The target is the EfeO-type cupredoxin-like domain-containing protein of Methylocystis echinoides.

Target sequence: MCDPAAASTTVVIEKFAFSPAEISAPVGARILFLNRDQAPHAVVGENVNGEVFHSQEHIEEDGTYSVELTTPGEIEFHCGVHSAMKGRITVSK

Starting antibody Fv, with heavy (H:) and light (L:) chains numbered sequentially and target residues left unprefixed: VH: QVQLQQSGAELVRPGTSVKMSCKAAGYDLSELFLGWIKQRPGHGLEWIGDINPASGRANYNEKFKVKATLTADTSSVTAYMQLSSLTSEDSAIYYCTREEDEDQRYWGQGTLVTVSA VL: DIVMTQSPSSLAMSVGQKVTLSCKSSQSLYSKYIKGNKLAWYQQKPGQSPKMLVYFASKRYSGVPDRFIGSGSGTDFTLTISSVQAEDLADYFCQQDKLGRLTFGAGTKLELK

The two are predicted to dock like this:
Amino acid sequence: MCDPAAASTTVVIEKFAFSPAEISAPVGARILFLNRDQAPHAVVGENVNGEVFHSQEHIEEDGTYSVELTTPGEIEFHCGVHSAMKGRITVSK
Amino acid sequence: QVQLQQSGAELVRPGTSVKMSCKAAGYDLSELFLGWIKQRPGHGLEWIGDINPASGRANYNEKFKVKATLTADTSSVTAYMQLSSLTSEDSAIYYCTREEDEDQRYWGQGTLVTVSA
Amino acid sequence: DIVMTQSPSSLAMSVGQKVTLSCKSSQSLYSKYIKGNKLAWYQQKPGQSPKMLVYFASKRYSGVPDRFIGSGSGTDFTLTISSVQAEDLADYFCQQDKLGRLTFGAGTKLELK
Repeated sequence: MCDPAAASTTVVIEKFAFSPAEISAPVGARILFLNRDQAPHAVVGENVNGEVFHSQEHIEEDGTYSVELTTPGEIEFHCGVHSAMKGRITVSK
Repeated sequence: QVQLQQSGAELVRPGTSVKMSCKAAGYDLSELFLGWIKQRPGHGLEWIGDINPASGRANYNEKFKVKATLTADTSSVTAYMQLSSLTSEDSAIYYCTREEDEDQRYWGQGTLVTVSA
Repeated sequence: DIVMTQSPSSLAMSVGQKVTLSCKSSQSLYSKYIKGNKLAWYQQKPGQSPKMLVYFASKRYSGVPDRFIGSGSGTDFTLTISSVQAEDLADYFCQQDKLGRLTFGAGTKLELK
């Protein structure tokens, strides 16, 4: 899957929750979202300027979505299918 | 049968705190999100926040971040809301809601809070 | 936050008449993830908690009579009561949940003549 030397943070989606839900990572880091629920999910990230990333419309069971963090600051993310599922990424320089 | 049972009415003094509860009997915790909504005459309905009782994570409306604290007890499937530094503007009915897929929402009976000197 | 604007603020009708209530949002409520609009309608009778009538703009909630019809998309939504009954005396609110931060319209008070 991913090269271990390009280390990333994995966020597991299970039981309608992101784990971990709060992430700190530097610019250039990658976040991998892995869906372990049978229900489909989506991930949408927004900062003060608007949407900065979105996954495919449905991350199916055992599906993944990976994103590279390019802009320092706070990103709030949520499931586009289940809007109450939320998390936050703090991107450092 | 799933029901939201909210704690009884509160009569409290300005400057104090109040804590109310919402018990979600008969519900599977893995799919439960409990929300709180304020209804004040003449001011409509305002979303305060929600909490996932399984994880304890809460989301807040920025307007209420200082005013309200949301907690939960996973074993009893009970959500709590504490309101601090009460003023007359906090006098309202506070509804507990259960969030579901497809924007469906169930409402508790409400907890009336009256802040009076 | 997404601003929800309802009109009219109040309306008096006779039993049997058709009622159309308007709800407009400051942003599109369409979600490509669910392929639908994240708009709900509620009825609230005096002394009672709100009860859901419609979700996803047009889907009738379980047990809601066929006379309640939600329609619209994007930013413009309507709730139609095709033939008003005496028991429909209530306040009616729209609600959006597009971004997980709920906002509500100010409501329409329906009165019977």

All structures and binding outcomes here are computed predictions, not measurements.

Q: H:R57 rests against the target's A21, L:D97 hydrogen-bonds to S83, and L:G100 grazes S83 and K86. What do H:R57Y, L:D97E and L:G100D do together?

A: Predicted binding is much weaker, and the starting design remains the current lead. The complex cannot be placed reliably, so no contacts explain the loss.

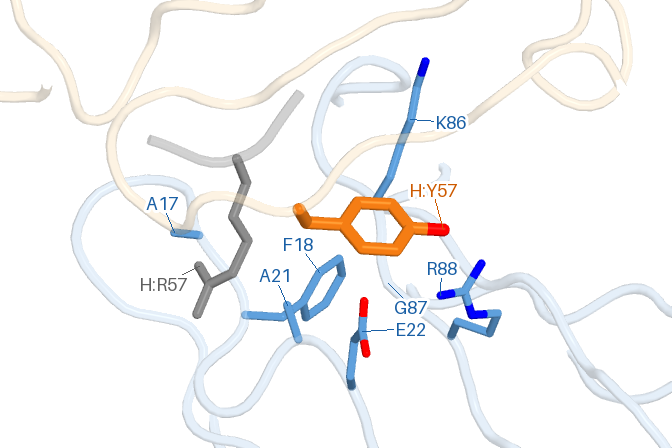
H:R57Y near A17, F18 and A21, with the old side chain gray, the new one orange and target residues blue. These views use one predicted model apiece and draw its polar contacts as dashes; the text follows the consensus of the predictions, so the two can differ.

Q: H:N59 lies against K86, which L:G100 also skims. How do H:N59E and L:G100T fare?

A: They reduce predicted binding and are dropped. Glutamate could in principle pair with K86, but no dependable pose emerges, and either change could be responsible.

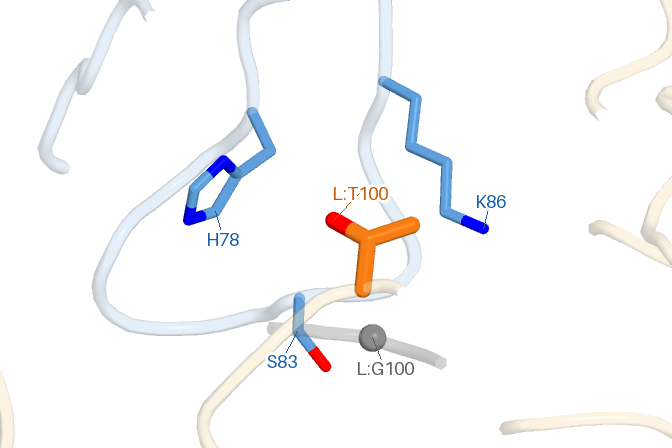
L:G100T beside H78, S83 and K86.

Q: H:E31 touches F16, L:S31 brushes G80, and L:Y33 covers A42, V44, E57, G80 and V81. What follows from H:E31Y, L:S31N and L:Y33V?

A: Predicted binding is essentially unchanged, so the current lead stays. H:Y31 still meets F16, L:N31 lightly touches V44, H78 and G80, and L:V33 contacts V44, H54 and E57. New links elsewhere, including a salt bridge from L:R101 to E76, may offset the ring's lost coverage.

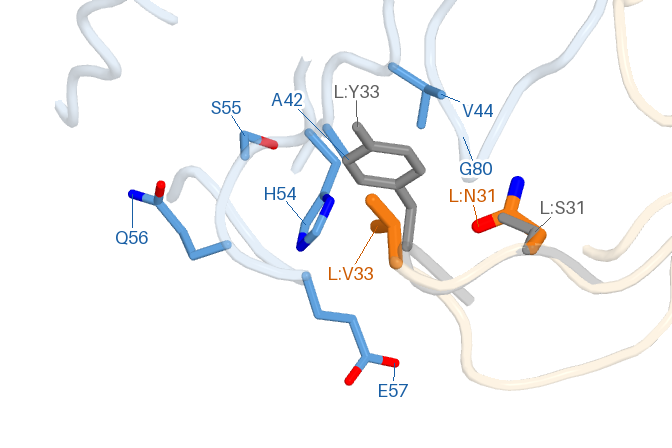
L:Y33V and L:S31N near A42, V44, H54 and E57, with the old binder laid onto the new pose.

Q: What if L:S31N, at the edge of G80, is paired with L:G100D, at the edge of S83 and K86?

A: Predicted binding is weaker, the pose is uncertain, and neither change is kept. L:S31N was tolerated in different company, so suspicion falls on replacing the glycine, whose flexibility the loop may need.

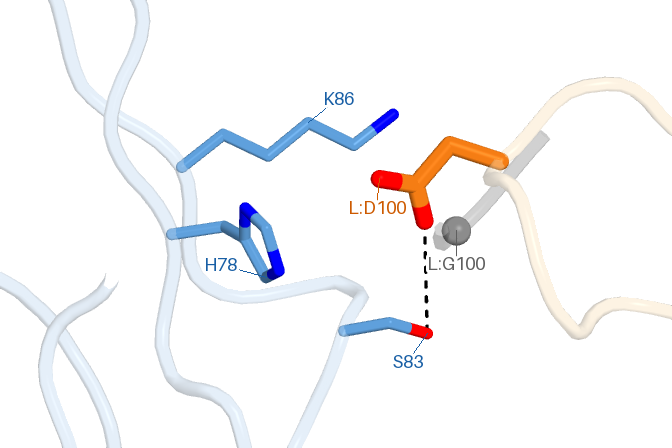
L:G100D with H78, S83 and K86.

Q: H:E31 leans on F16, H:N52 just reaches F16 and A17, and L:Y33 lies over the patch around V44. What about H:E31D, H:N52T and L:Y33F?

A: Predicted binding improves, and all three enter the current lead. H:D31 and H:T52 both press against F16, while L:F33 covers A42, V44, H54, E57 and G80. H:R57 trades A21 for a hydrogen bond to S19. A ring without a hydroxyl may suit the largely nonpolar V44 patch, though the credit cannot be divided.

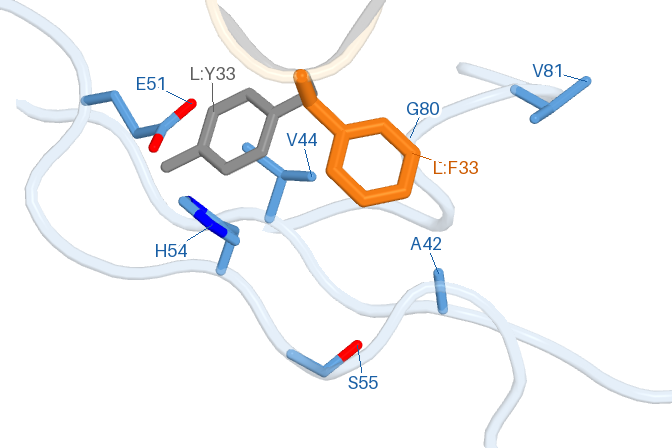
L:Y33F near A42, V44, H54 and G80, with the old binder laid onto the new pose.

Q: H:S30 contacts F16, L:I34 skims G80 and V81, and the backbone of L:G100 hydrogen-bonds to K86. How do H:S30A, L:I34V and L:G100A compare?

A: The current lead holds, as predicted binding is reduced. L:A100 keeps the K86 bond and adds one to E46, but H:A30 leaves F16 and L:V34 only grazes G80. The bonds from H:R57 to S19 and H:N59 to A84 disappear, so heavy-chain losses may outweigh light-chain gains.

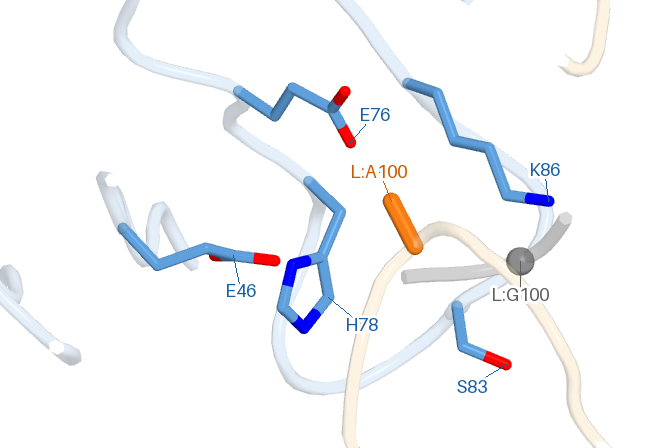
L:G100A among E46, S83 and K86.

Q: L:F33 spreads across A42, V44, H54, E57 and G80. What does L:F33A do alone?

A: Predicted binding is far weaker, and the phenylalanine stays. No reliable pose remains. A methyl group is probably too small to cover this patch, which suggests that the position anchors the interface.

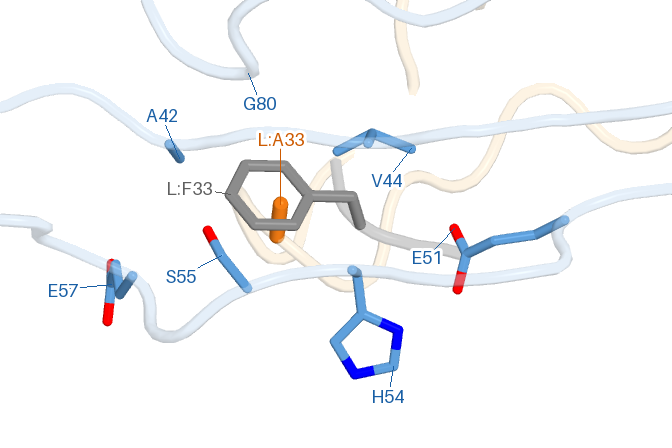
L:F33A facing A42, V44, H54, E57 and G80.

Q: With L:F33 on that patch and L:I34 brushing G80 and V81, what comes of L:F33I and L:I34L?

A: The pair weakens predicted binding and is set aside. L:L34 settles against V81, but L:I33 reaches only A42, H54 and G80, and H:R57 loses its bonds to F18 and S19. A flat ring seems to fit better, although valine was tolerated here alongside other changes.

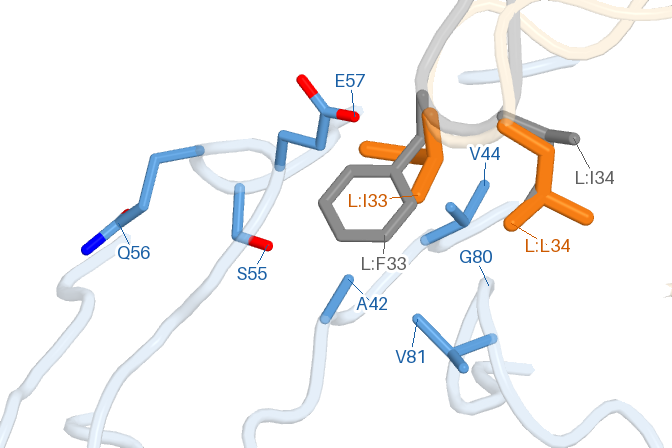
L:F33I and L:I34L near A42, V44, G80 and V81, with the old binder laid onto the new pose.

Q: H:E102 has no lasting contact with the target, and L:L99 sits against E46. What happens with H:E102Y and L:L99R?

A: Predicted binding is stronger, and both join the current lead. H:Y102 lies against V81, and their backbones hydrogen-bond. L:R99 keeps the E46 contact and adds a salt bridge. Either could help, since one covers a nonpolar residue and the other gives an acid a positive partner.

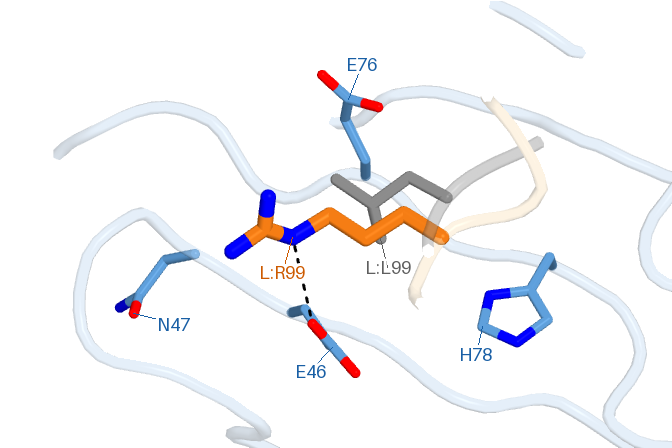
L:L99R near E46, N47, E76 and H78.

Q: H:S55 lightly touches K15 and A17. What is the effect of H:S55D?

A: Predicted binding is greatly reduced, so the serine is retained. Despite the nearby lysine, H:D55 finds no stable partner. H:W47 also loses K86, H:D50 its packing with A84, and H:T52 its contact with F16. The site may favor a small, neutral side chain, with a misfit unsettling its neighbors.

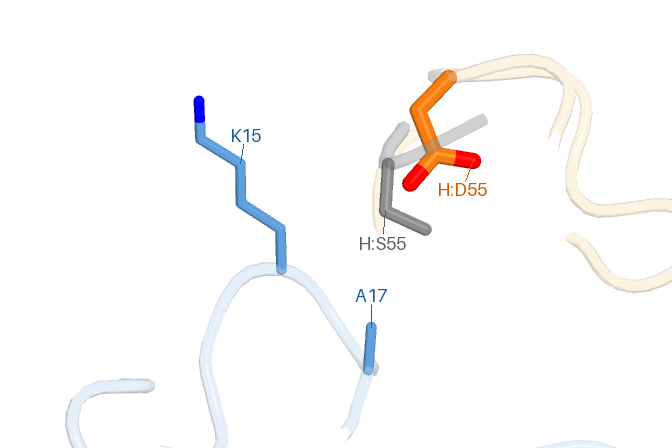
H:S55D beside K15 and A17.

Q: H:S55 borders K15 and A17, H:R57 rests on A17, and H:D101 touches V81 while hydrogen-bonding to H82. Where do H:S55R, H:R57Y and H:D101I take the design?

A: To much weaker predicted binding, and none is adopted. H:R55 contacts K15 and A17 and bonds to the E14 backbone. H:Y57 stays on A17, and H:I101 keeps V81 but not the H82 bond. H:W47, H:D50 and H:T52 lose the same contacts as in the previous round, hinting that replacing H:S55 is a shared cause.

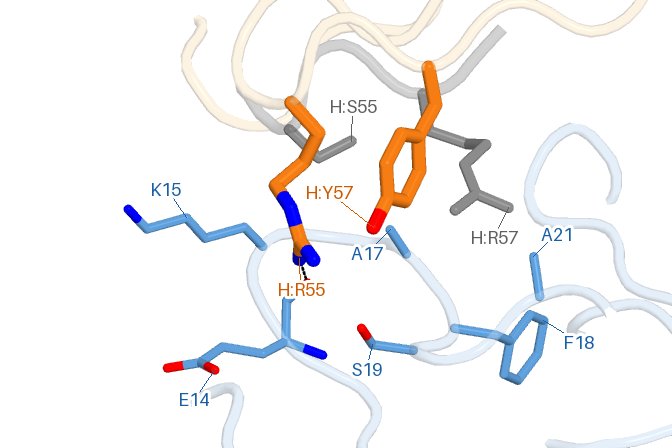
H:R57Y and H:S55R near E14, K15, A17 and S19.

Q: L:K98 lies along E46 and forms a salt bridge with it. How does L:K98Y do?

A: Predicted binding is reduced, and the lysine stays. Tyrosine touches E46 but cannot pair with its charge, the likely cost. L:R99 gains a salt bridge to E76, while heavy-chain packing with S83, A84 and K86 thins.

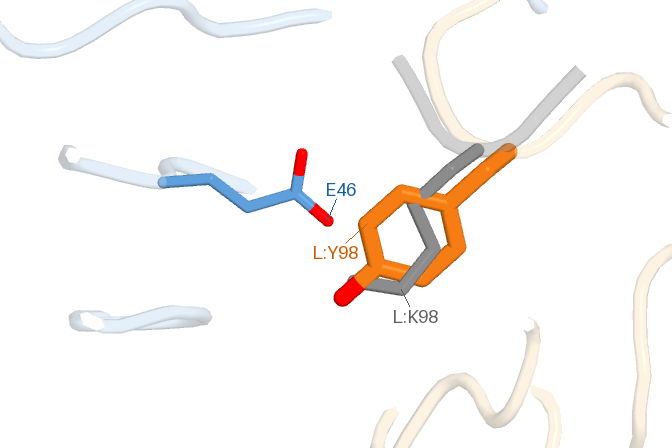
L:K98Y next to E46.

Q: H:D50 touches A84 and salt-bridges to K86, H:A54 grazes K15, and H:Y102 holds V81. What do H:D50L, H:A54W and H:Y102L bring?

A: Far weaker predicted binding leaves the current lead in place. The pose is too uncertain to read. Leucine cannot balance the charge of K86, a plausible cost, but the other changes may matter as much.

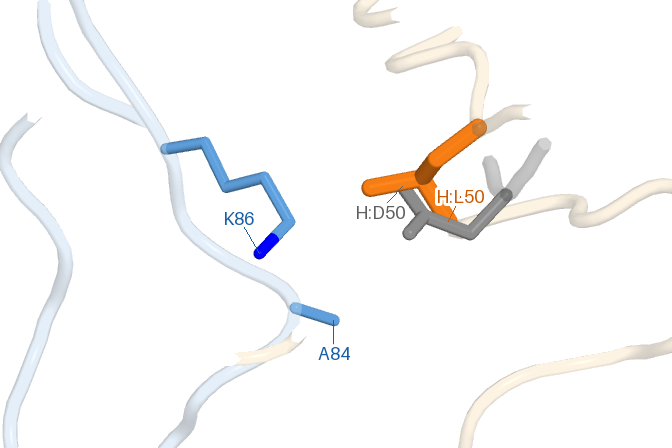
H:D50L with A84 and K86.

Q: L:D97 hydrogen-bonds to S83. What does L:D97N do?

A: This change improves predicted binding and is carried forward. L:N97 keeps the S83 bond, and H:T52 loses contact with F16, so the contacts do not explain the gain. Shedding a negative charge may help a loop that faces the acidic E46.

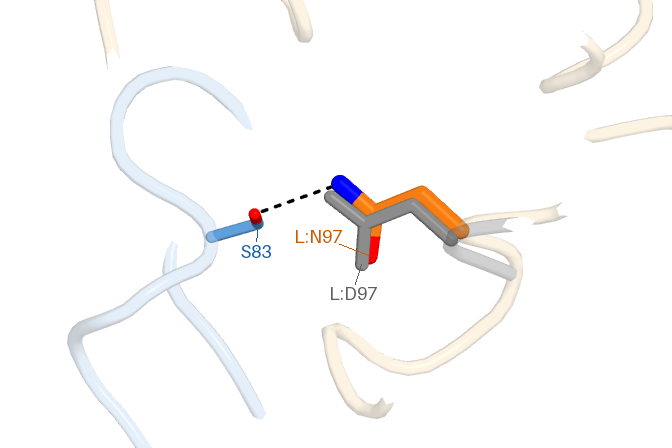
L:D97N beside S83.

Q: L:S31 now brushes E51, and L:F33 still covers the V44 patch. What results from L:S31I and L:F33N?

A: Predicted binding is sharply reduced, and both are discarded. L:I31 only skims V44. L:N33 touches H54 and bonds to the S55 backbone but abandons A42, V44, E57 and G80, while H:R57 loses its bonds to F18 and S19. A small polar group probably cannot replace the ring's broad coverage.

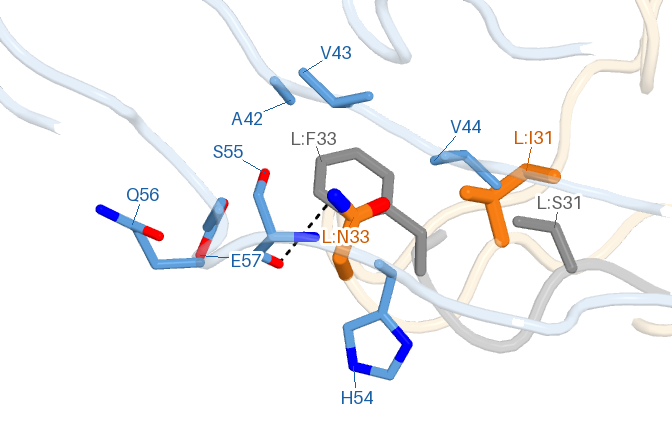
L:F33N and L:S31I near A42, V44, H54 and S55.

Q: H:D28 and H:G56 make no consistent target contact, and H:D101 rests against V81. What about H:D28T, H:G56D and H:D101P?

A: Predicted binding is stronger, and all three pass into the current lead. H:T28 and H:D56 remain out of contact, and H:P101 only grazes V81 and H82. However, H:S55 now lies against K15 and bonds to its backbone. The benefit may be indirect, through loop shape or stiffness, and no single change can claim it.

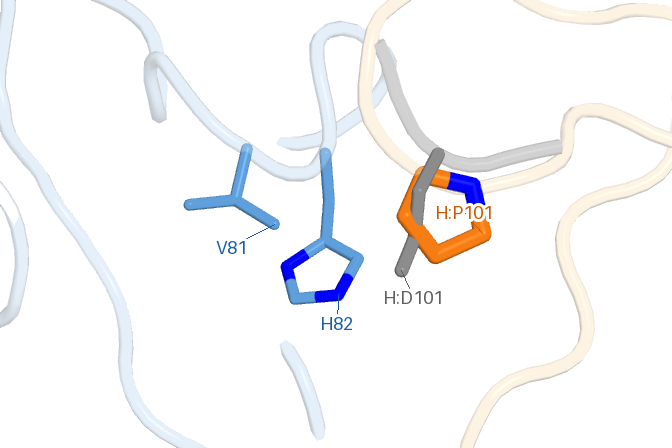
H:D101P near V81 and H82.

The best design overall carries H:D28T, H:E31D, H:N52T, H:G56D, H:D101P, H:E102Y, L:Y33F, L:D97N and L:L99R. Its predicted binding is far stronger than the starting design's, and its interface is modelled with confidence.

Final sequence: VH: QVQLQQSGAELVRPGTSVKMSCKAAGYTLSDLFLGWIKQRPGHGLEWIGDITPASDRANYNEKFKVKATLTADTSSVTAYMQLSSLTSEDSAIYYCTREEPYDQRYWGQGTLVTVSA VL: DIVMTQSPSSLAMSVGQKVTLSCKSSQSLYSKFIKGNKLAWYQQKPGQSPKMLVYFASKRYSGVPDRFIGSGSGTDFTLTISSVQAEDLADYFCQQNKRGRLTFGAGTKLELK

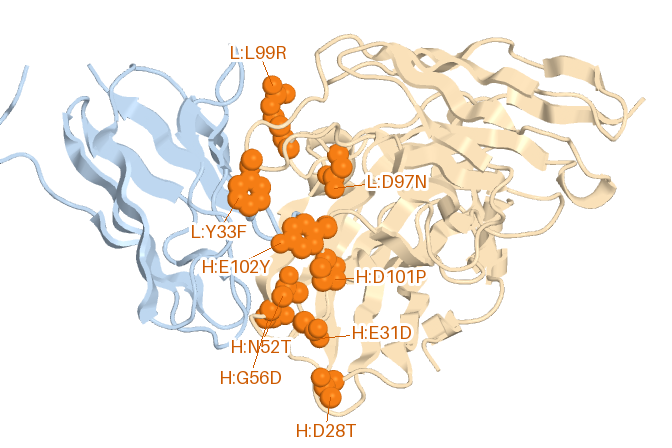
The whole final complex, with the target pale blue, the binder pale orange and side chains that differ from the start as orange spheres.

So what does this target want from a binder? The predictions favor a phenylalanine ring at L:33 over A42, V44, H54 and G80, and positive side chains at L:98 and L:99 facing E46. Around S83, they favor a neutral hydrogen-bonding amide at L:97, joined by H:E99. K86 is held by the acid of H:D50, the packing of H:W47 and H:N59, and the backbone of L:G100. Aromatic H:F33 covers F16, H82, A84 and M85, and H:Y102 covers V81. Small H:S55 meets K15, while H:R57 hydrogen-bonds to F18 and S19.

The predictions most clearly disfavor alanine at L:33, aspartate at H:55 and trading the charge at L:98 for tyrosine, each tested alone. Replacing L:G100, H:R57 or H:D50 also accompanies weaker predicted binding, though always alongside other changes. A new contact offers little assurance in itself, since several weaker-scoring designs gain one while losing established contacts elsewhere.